The starting design is a nanobody that sits against the strands and one helix of the UPF0235 protein Shel_02050 from Slackia heliotrinireducens. Every structure and every change in binding we discuss is a computational prediction, untested by experiment.

Here is the target: MISDTLGPMSSDVTQIPIHATPKAQRNAVAGVKADDTGRLEVQVRVTVAPEGGKANKAVCETLAKAIGVSKSKVSIVRGETSRHKMAQVEAPSADIEAWMDGLPRL

And here is the starting nanobody: QVQLVESGGGSVQPGGSLRLSCVVSGYTSSIYMVGWFRQVPGKGLEWVSGILRRSGNAYYADSVKGRFTISQDNAKNTVYLQMNSLKPEDTAMYYCAAIDRSDSFSNEYDYWGKGTQVTVSS

Predicted starting complex, target first:
């Protein structure tokens, strides 16, 4: 068995760079956009005000719904007070990569 | 293990075109994304464009949208940057770089070519 070829495909926890926009018209994952350094960010829109705790909860719920996982499996691990956040999702990295590839390119 | 070699640089007049190539060799099946960066002497690196190997999804910096097109030929393990409507400010050393995901869900460009020079002047 060659475990190294299954490493990224077998991971159960995946970090997702996101850009959050509060006070939007609806909760949605809008697509993927590259930042200034060429790294991709999932664009997440939430209706709530930019109060850190409420916005972060809405971001996690919006991501969970879009990915198709329980909301308990999504958390913000970096950037809690920034629009540029790192979400952590309890899902295999191959599944998250495929999900991101299908999102609109913004 | 993974090597990137750029080619296609040269000198061209403003308004001209060039096509850069980036040949990727070694264990290429785990390459997630290939990007083009450029560097003007005395300045930092600027990201220009990137393409996902699996899907072919392409992304561009605002400064090059509409003028540059990134593409790939996975059978040849090659990524291209077609540069049209070139301006003197596009003069730079152009590098290709890759995000490899053999070990982790990385978003870091860990493999870099040595660069190819593009000069736009009359």
């Amino acid at each position: 068995m060659i475990s190294d070829t299954l490493g990224p495909m077998s991971s159960d926890v995946t970090q997702i760079p996101i850009h959050a926009t509060p006070k939007a018209q609806r909760n949605a994952v809008a697509g993927v956009k590259a930042d200034d350094t060429g790294r991709l960010e999932v664009q997440v829109r939430v209706t709530v005000a930019p109060e850190g705790g409420k916005a972060n909860k809405a971001v996690c719920e919006t991501l969970a719904k879009a990915i198709g996982v329980s909301k308990s499996k999504v958390s913000i691990v970096r950037g809690e007070t920034s629009r540029h956040k790192m979400a952590q999702v309890e899902a295999p990295s191959a599944d998250i990569e495929a999900w991101m590839d299908g999102l609109p390119r913004l | 293990q993974v090597q990137l070699v750029e080619s296609g640089g040269g000198s061209v007049q403003p308004g001209g075109s060039l096509r850069l190539s980036c040949v990727v060799s070694g264990y290429t099946s785990s390459i997630y994304m290939v990007g083009w960066f450029r560097q003007v002497p005395g300045k930092g690196l600027e990201w220009v464009s990137g393409i996902l190997r699996r899907s072919g999804n392409a992304y561009y910096a605002d400064s090059v949208k509409g003028r540059f097109t990134i593409s790939q030929d996975n059978a040849k393990n090659t990524v291209y940057l077609q540069m049209n409507s070139l301006k003197p400010e596009d003069t730079a050393m152009y590098y290709c770089a890759a995000i490899d995901r053999s070990d982790s869900f990385s978003n870091e460009y860990d493999y870099w070519g040595k660069g190819t020079q593009v000069t736009v002047s009359s």

We number each chain sequentially, without an antibody scheme. The binder's Met33, Leu52 and Tyr59 gather around Leu40 on a target strand, while framework residue Trp47 lies against the target's Ala34, Thr37 and Gly38. The target helix presents two acids, Glu97 and Asp101, which meet residues from all three binding loops, or CDRs. The end of CDR3 rests by the target's Gly38 and Arg39.

Each mutant is built on the best design so far, which we call the reference, and is compared with it.

## Mutant 1: position 33

We begin in CDR1 with histidine in place of Met33, which leans on the target's Leu40. Predicted affinity is much lower. Histidine still reaches Leu40, so the contacts alone say little, but a polar ring may be a poorer partner for leucine than flexible, greasy methionine. We keep Met33.

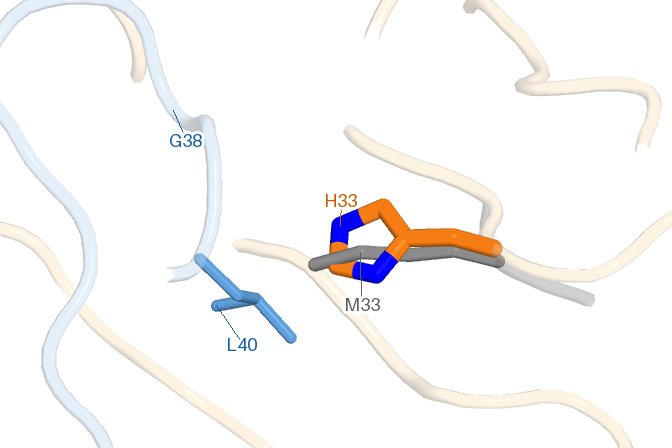
Histidine (orange) in place of Met33 (gray), with the target's Gly38 and Leu40 (blue). These views use one predicted model apiece and draw its polar contacts as dashes; the description keeps to bonds found in a majority of the models.

## Mutant 2: positions 59 and 108

Next come aspartate in place of Tyr59 and glutamine in place of Glu108. The CDR2 tyrosine covers the target's Val32, Leu40 and Arg105, and the CDR3 glutamate forms a salt bridge with its Arg39. This mutant is predicted to bind far more weakly, and we drop it. No reliable bound structure emerges. Putting a charge against hydrophobic residues is a plausible cause, though we cannot separate the mutations.

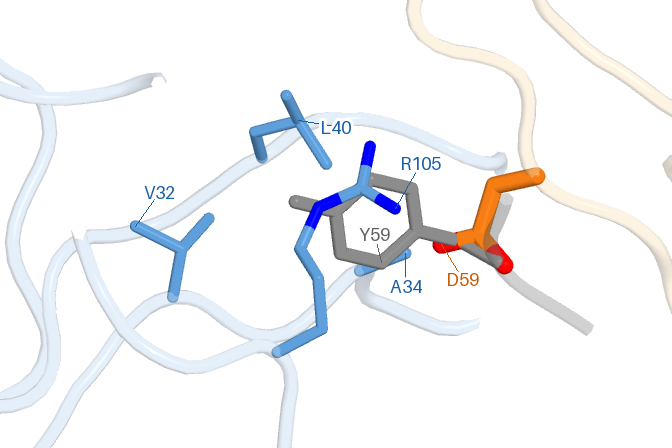
Aspartate in place of Tyr59, with the target's Val32, Ala34, Leu40 and Arg105.

## Mutant 3: positions 57 and 103

Now take tyrosine in place of Asn57 and glutamate in place of Asp103. Asn57, in CDR2, hydrogen-bonds to the backbone of the target's Asp101 and touches its Arg105; Asp103, in CDR3, has no steady partner. Predicted affinity is about the same, so the reference stands. Tyrosine preserves both interactions and glutamate stays free, which may explain why some reshuffling of other contacts matters little.

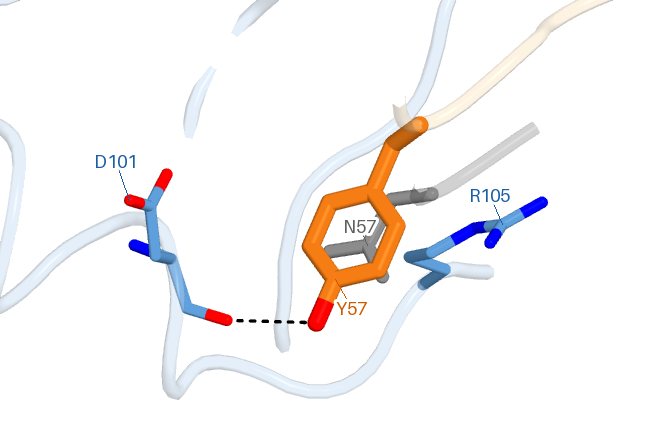
Tyrosine in place of Asn57, beside the target's Asp101 and Arg105.

## Mutant 4: position 104

Here we have arginine in place of Ser104, a CDR3 residue with no lasting target contact. The mutant is predicted to bind more tightly and becomes the reference. The arginine only grazes the target's Val13, and the binder's Phe105 loses contact with the target's Ser93 and Glu97. The contacts do not explain the gain, although positive charge near an acidic helix could help.

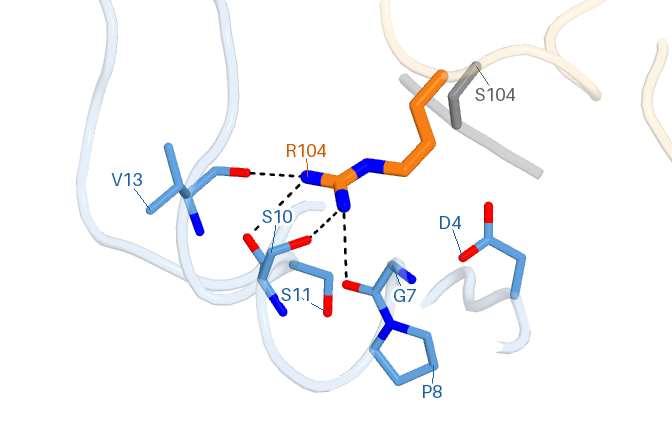
Arginine in place of Ser104, with target residues including Asp4, Ser10, Ser11 and Val13.

## Mutant 5: positions 52 and 101

Consider proline in place of Leu52, in CDR2, with histidine in place of Arg101, in CDR3. The leucine rests on the target's Leu40, while the arginine now just brushes its Glu97. Predicted affinity falls, and neither mutation stays. Histidine hydrogen-bonds to Glu97, but proline hardly reaches Leu40, and the end of CDR3 loses its polar links to the target's Gly38 and Arg39. Thinner hydrophobic packing or a constrained backbone may contribute.

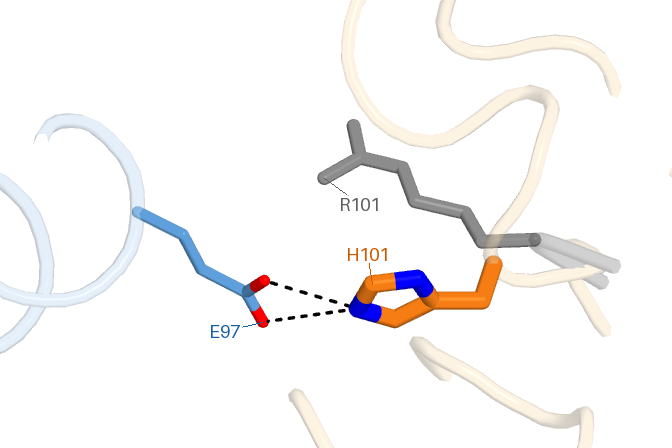
Histidine in place of Arg101 near the target's Glu97, with the old binder laid onto the new pose.

## Mutant 6: position 108

What about arginine in place of Glu108, the salt-bridge partner of the target's Arg39? Predicted affinity is higher, and we carry the mutation forward. The new arginine has no steady contact, and the binder shifts. Its Asn107 and Tyr109 give up hydrogen bonds to the target's Arg39 and Gly38, while its Arg104 gains a hydrogen bond to Ser93 and a salt bridge to Glu97 on the target helix. The benefit probably comes from this new seating.

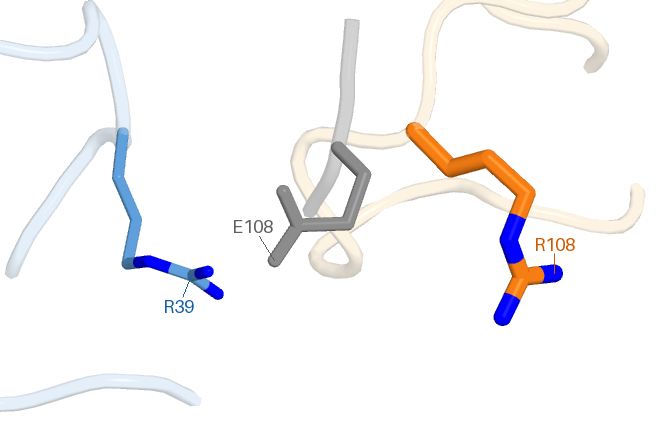
Arginine in place of Glu108, with the target's Arg39.

## Mutant 7: positions 28 and 107

This mutant has isoleucine in place of Thr28 and glycine in place of Asn107. Thr28, in CDR1, has no regular partner; Asn107 now hydrogen-bonds to the target's Thr37 and lies against its Arg39. The mutant is predicted to bind more tightly, so both mutations join the reference.

Isoleucine stays free, and glycine scarcely meets Arg39. In the binder's framework, however, Asp62 gains a salt bridge to the target's Lys33, and Lys65 hydrogen-bonds to the backbone of the target's Leu106, despite nearing the like charge of Lys33. Glycine may let the binder settle differently, but neither mutation is tested alone.

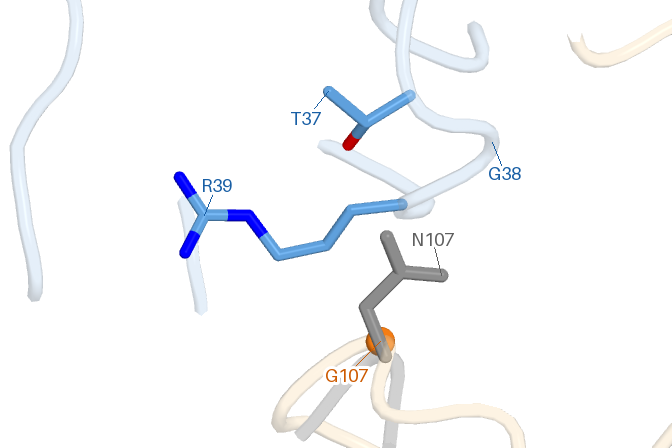
Glycine in place of Asn107, with the target's Thr37, Gly38 and Arg39.

## Mutant 8: position 101

Next is tyrosine in place of Arg101, which in this reference forms a salt bridge with the target's Glu97. Predicted affinity hardly moves, and we retain arginine. Tyrosine lies against Glu97 and hydrogen-bonds to it, suggesting that a neutral donor can stand in for the charge here.

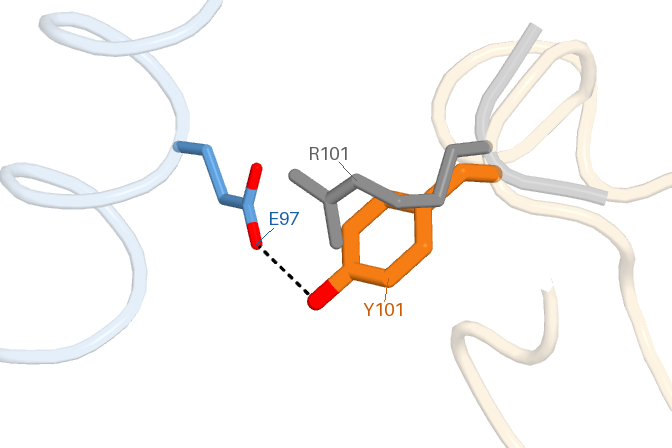
Tyrosine in place of Arg101, beside the target's Glu97.

## Mutant 9: position 54

In CDR2 we have glutamine in place of Arg54. This arginine began with a salt bridge to the target's Glu97 but now only skims it. The mutant is predicted to bind about as tightly, leaving the reference unchanged. Glutamine skims Glu97 too, so there is probably little here to lose.

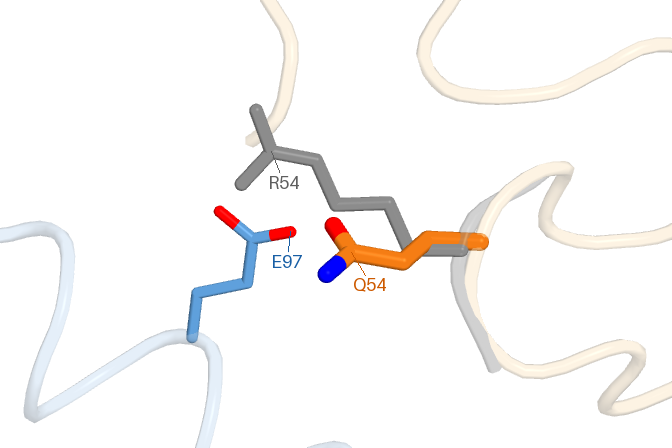
Glutamine in place of Arg54, with the target's Glu97.

## Mutant 10: positions 55 and 59

Staying in CDR2, take glutamate in place of Ser55 and proline in place of Tyr59. The serine touches the target's Asp101, and the tyrosine spans its Val32, Leu40 and Arg105. Predicted affinity is far lower, with no dependable placement of the binder, and we discard the pair. Either mutation could be responsible: glutamate brings acid toward acid, and proline removes a broad ring while restricting the backbone.

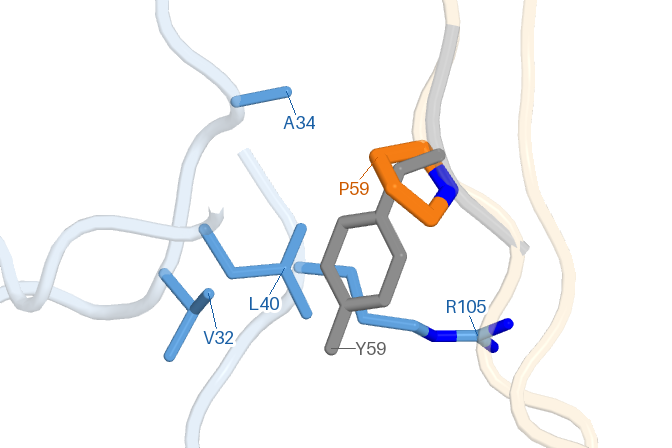
Proline in place of Tyr59, laid onto the earlier design's pose, with the target's Val32, Ala34, Leu40 and Arg105.

## Mutant 11: positions 55 and 105

Glutamate in place of Ser55, by the target's Asp101, now comes with aspartate in place of Phe105. This CDR3 ring nestles between the target's strand residues Thr14 and Ile16 and its helix residues Ile96, Glu97 and Met100. The mutant is predicted to bind much more weakly and is set aside. Its bound arrangement is uncertain, but two added acids near an acidic helix, one replacing a hydrophobic anchor, seem a poor match.

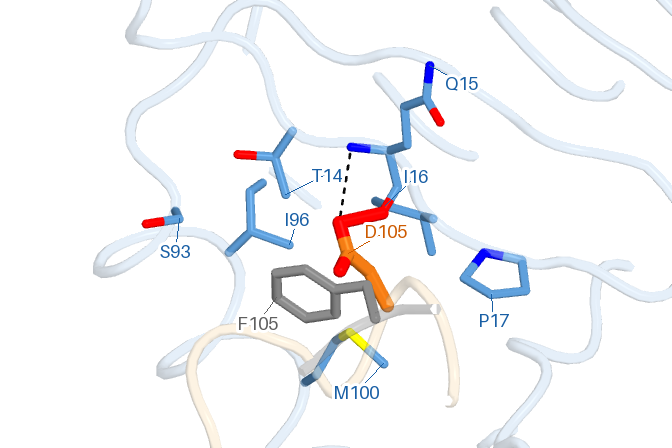
Aspartate in place of Phe105, with target residues including Thr14, Ile16, Ile96 and Met100.

## Mutant 12: positions 105 and 109

Now we see leucine in place of Phe105 and arginine in place of Tyr109. Phe105 fills that groove between strand and helix, while Tyr109, late in CDR3, lightly touches the target's Thr37 and Gly38. Predicted affinity drops sharply, so the reference holds. There is no trustworthy complex to inspect. Leucine may fill the groove less well than a ring, or arginine may be repelled by the target's Arg39.

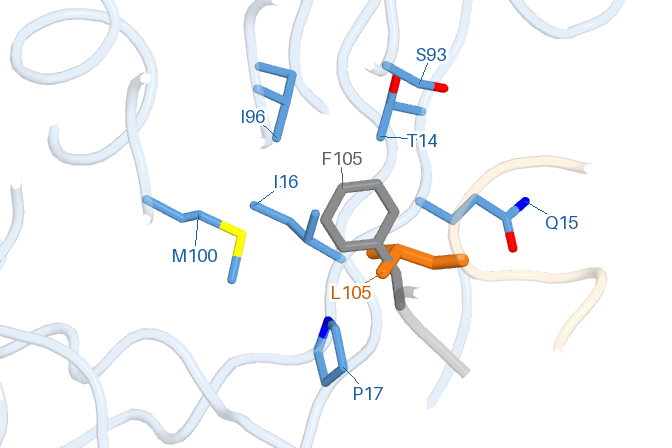
Leucine in place of Phe105, laid onto the earlier design's pose, with target residues including Thr14, Ile16, Ile96 and Met100.

## Mutant 13: position 109

Here the only mutation is leucine in place of Tyr109, with its glancing contact on the target's Thr37 and Gly38. The mutant is predicted to bind more weakly, and tyrosine stays. Leucine makes no steady contact. So small a loss hardly explains the result; perhaps the ring helps support CDR3.

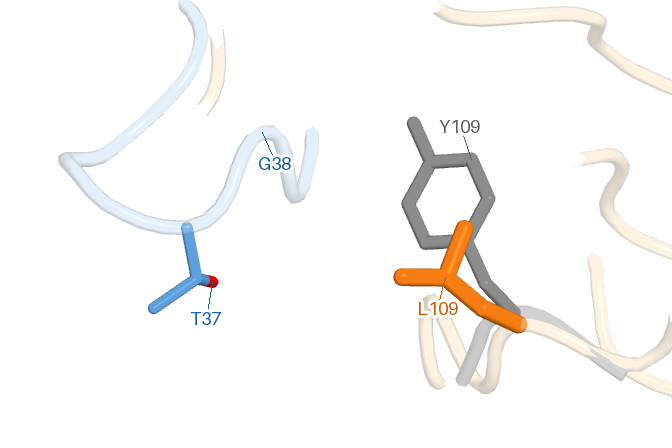
Leucine in place of Tyr109, with the target's Thr37 and Gly38.

## Mutant 14: positions 105 and 107

Take threonine in place of Phe105, the ring in the groove, and leucine in place of Gly107, which brushes the target's Arg39. Predicted affinity is much lower, and we keep neither. Leucine settles against the target's Arg39 and Leu40, but threonine only grazes its Gln15, Pro17 and Met86. The added packing apparently cannot make up for a vacated groove, and losing glycine's flexibility may also cost something.

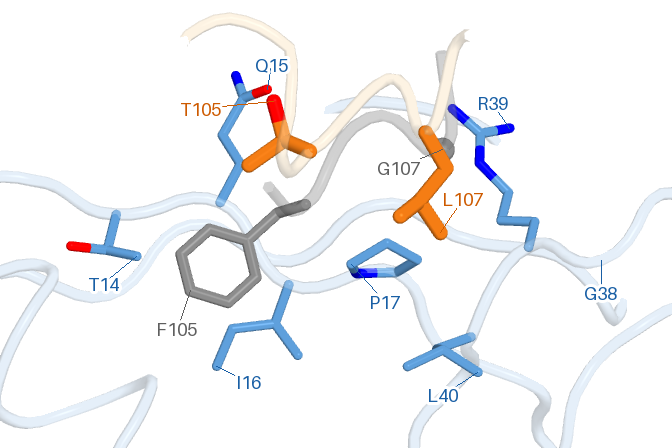
Threonine in place of Phe105 and leucine in place of Gly107, with target residues Thr14 to Pro17 and Gly38 to Leu40.

## Mutant 15: position 104

Next comes tyrosine in place of Arg104, which rests on the target's Ser93 and pairs with its Glu97. Predicted affinity is lower, so arginine remains. Tyrosine just reaches the target's Thr14. The salt bridge is gone, and the binder's Tyr32 and Phe105 also come away from Glu97. Arginine seems to help hold its neighbours against the helix.

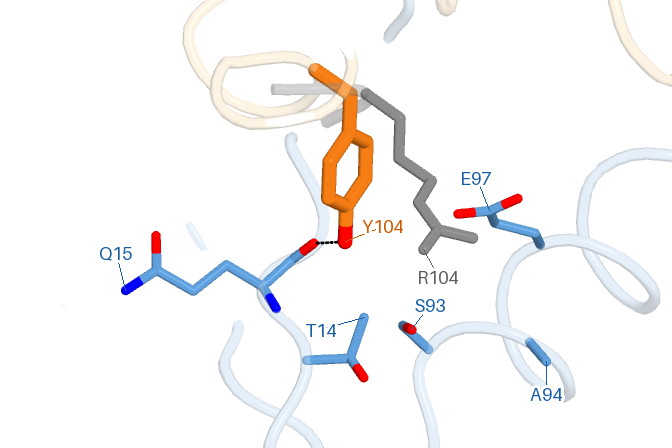
Tyrosine in place of Arg104, with the target's Thr14, Gln15, Ser93, Ala94 and Glu97.

## Mutant 16: positions 55 and 106

This mutant carries alanine in place of Ser55 and asparagine in place of Ser106. The first serine lies against the target's Asp101; the second, in CDR3, skims its Arg39. Predicted affinity is essentially unchanged, and the reference stays. Both replacements keep those contacts, which suggests that neither hydroxyl is essential.

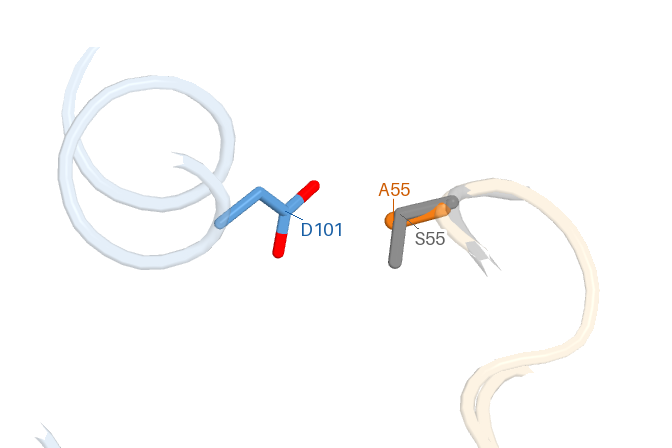
Alanine in place of Ser55, beside the target's Asp101.

## Mutant 17: position 32

Back in CDR1, consider leucine in place of Tyr32, whose ring lies against the target's Glu97. This mutant is predicted to bind more weakly, and we leave it behind. Leucine finds no steady partner, and the binder's Phe105 slips from the target's Ile16, Ile96 and Glu97 toward its Pro17. Tyrosine may therefore help position CDR3 as well as touching the helix.

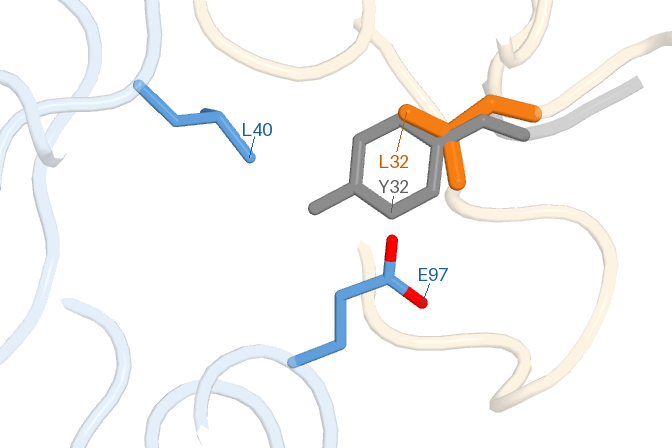
Leucine in place of Tyr32, with the target's Leu40 and Glu97.

## Mutant 18: positions 32 and 105

Now we have glycine in place of Tyr32 and arginine in place of Phe105, changing the ring on the target's Glu97 and the ring in the groove. Predicted affinity is lower, and neither mutation is kept. Glycine makes no steady contact, and the binder's Arg101 loses its bridge to Glu97. The new arginine lies along the target's Leu40 and Met100 and pairs with its Asp101, which may partly offset the missing rings.

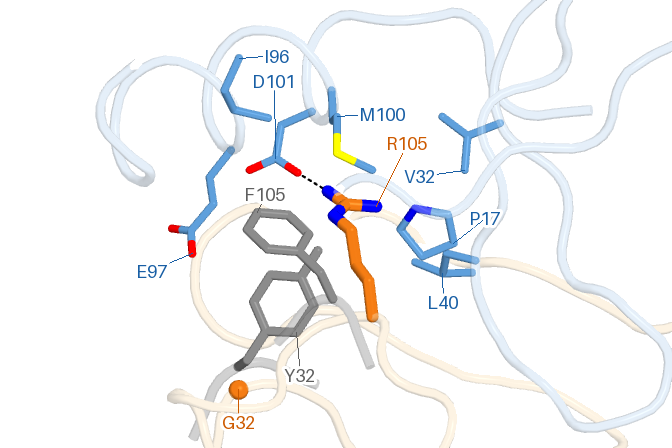
Arginine in place of Phe105 and glycine in place of Tyr32, with target residues including Leu40, Glu97, Met100 and Asp101.

## The overall picture

The best design is mutant 7, with isoleucine in place of Thr28, arginine in place of Ser104, glycine in place of Asn107 and arginine in place of Glu108. It is predicted to bind far more tightly than the starting design, and its interface is modelled with confidence.

Here is its sequence: QVQLVESGGGSVQPGGSLRLSCVVSGYISSIYMVGWFRQVPGKGLEWVSGILRRSGNAYYADSVKGRFTISQDNAKNTVYLQMNSLKPEDTAMYYCAAIDRSDRFSGRYDYWGKGTQVTVSS

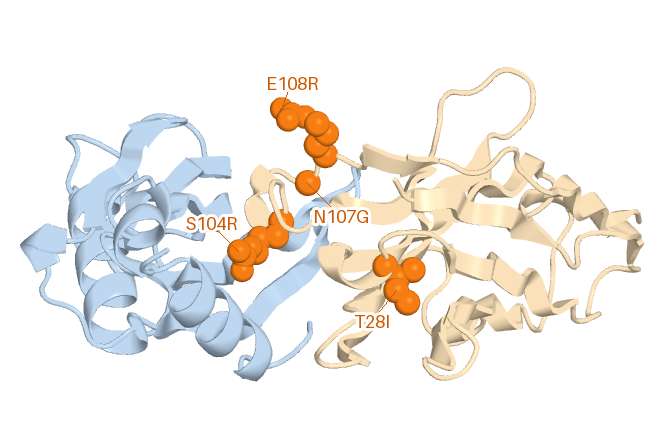
The whole final complex, with the target pale blue, the binder pale orange and the side chains that differ from the start as orange spheres.

So what does this target want? The predictions favor hydrophobic cover in two places: the binder's Phe105 in the groove lined by the target's Ile16, Ile96 and Met100, and the binder's Met33, Leu52 and Tyr59 around the target's Leu40. Every mutant altering those binder positions has lower predicted affinity, though only Met33 is changed alone. Framework residues Trp47, Asp62 and Lys65 extend the interface, but their importance is untested.

Facing the target's Glu97, the predictions favor arginine at binder position 104 and tyrosine at 32, while 101 accepts arginine or tyrosine. They also favor a small, neutral residue at 55, tyrosine at 109, arginine over glutamate at 108 and, tentatively, glycine at 107. Positions 54, 57, 103 and 106 tolerate the replacements tried. What the predictions disfavor is losing the rings at 32, 59, 105 or 109, putting histidine at 33 and, judging from paired mutations, adding prolines to CDR2 or acids beside the target's Asp101 and hydrophobic patches.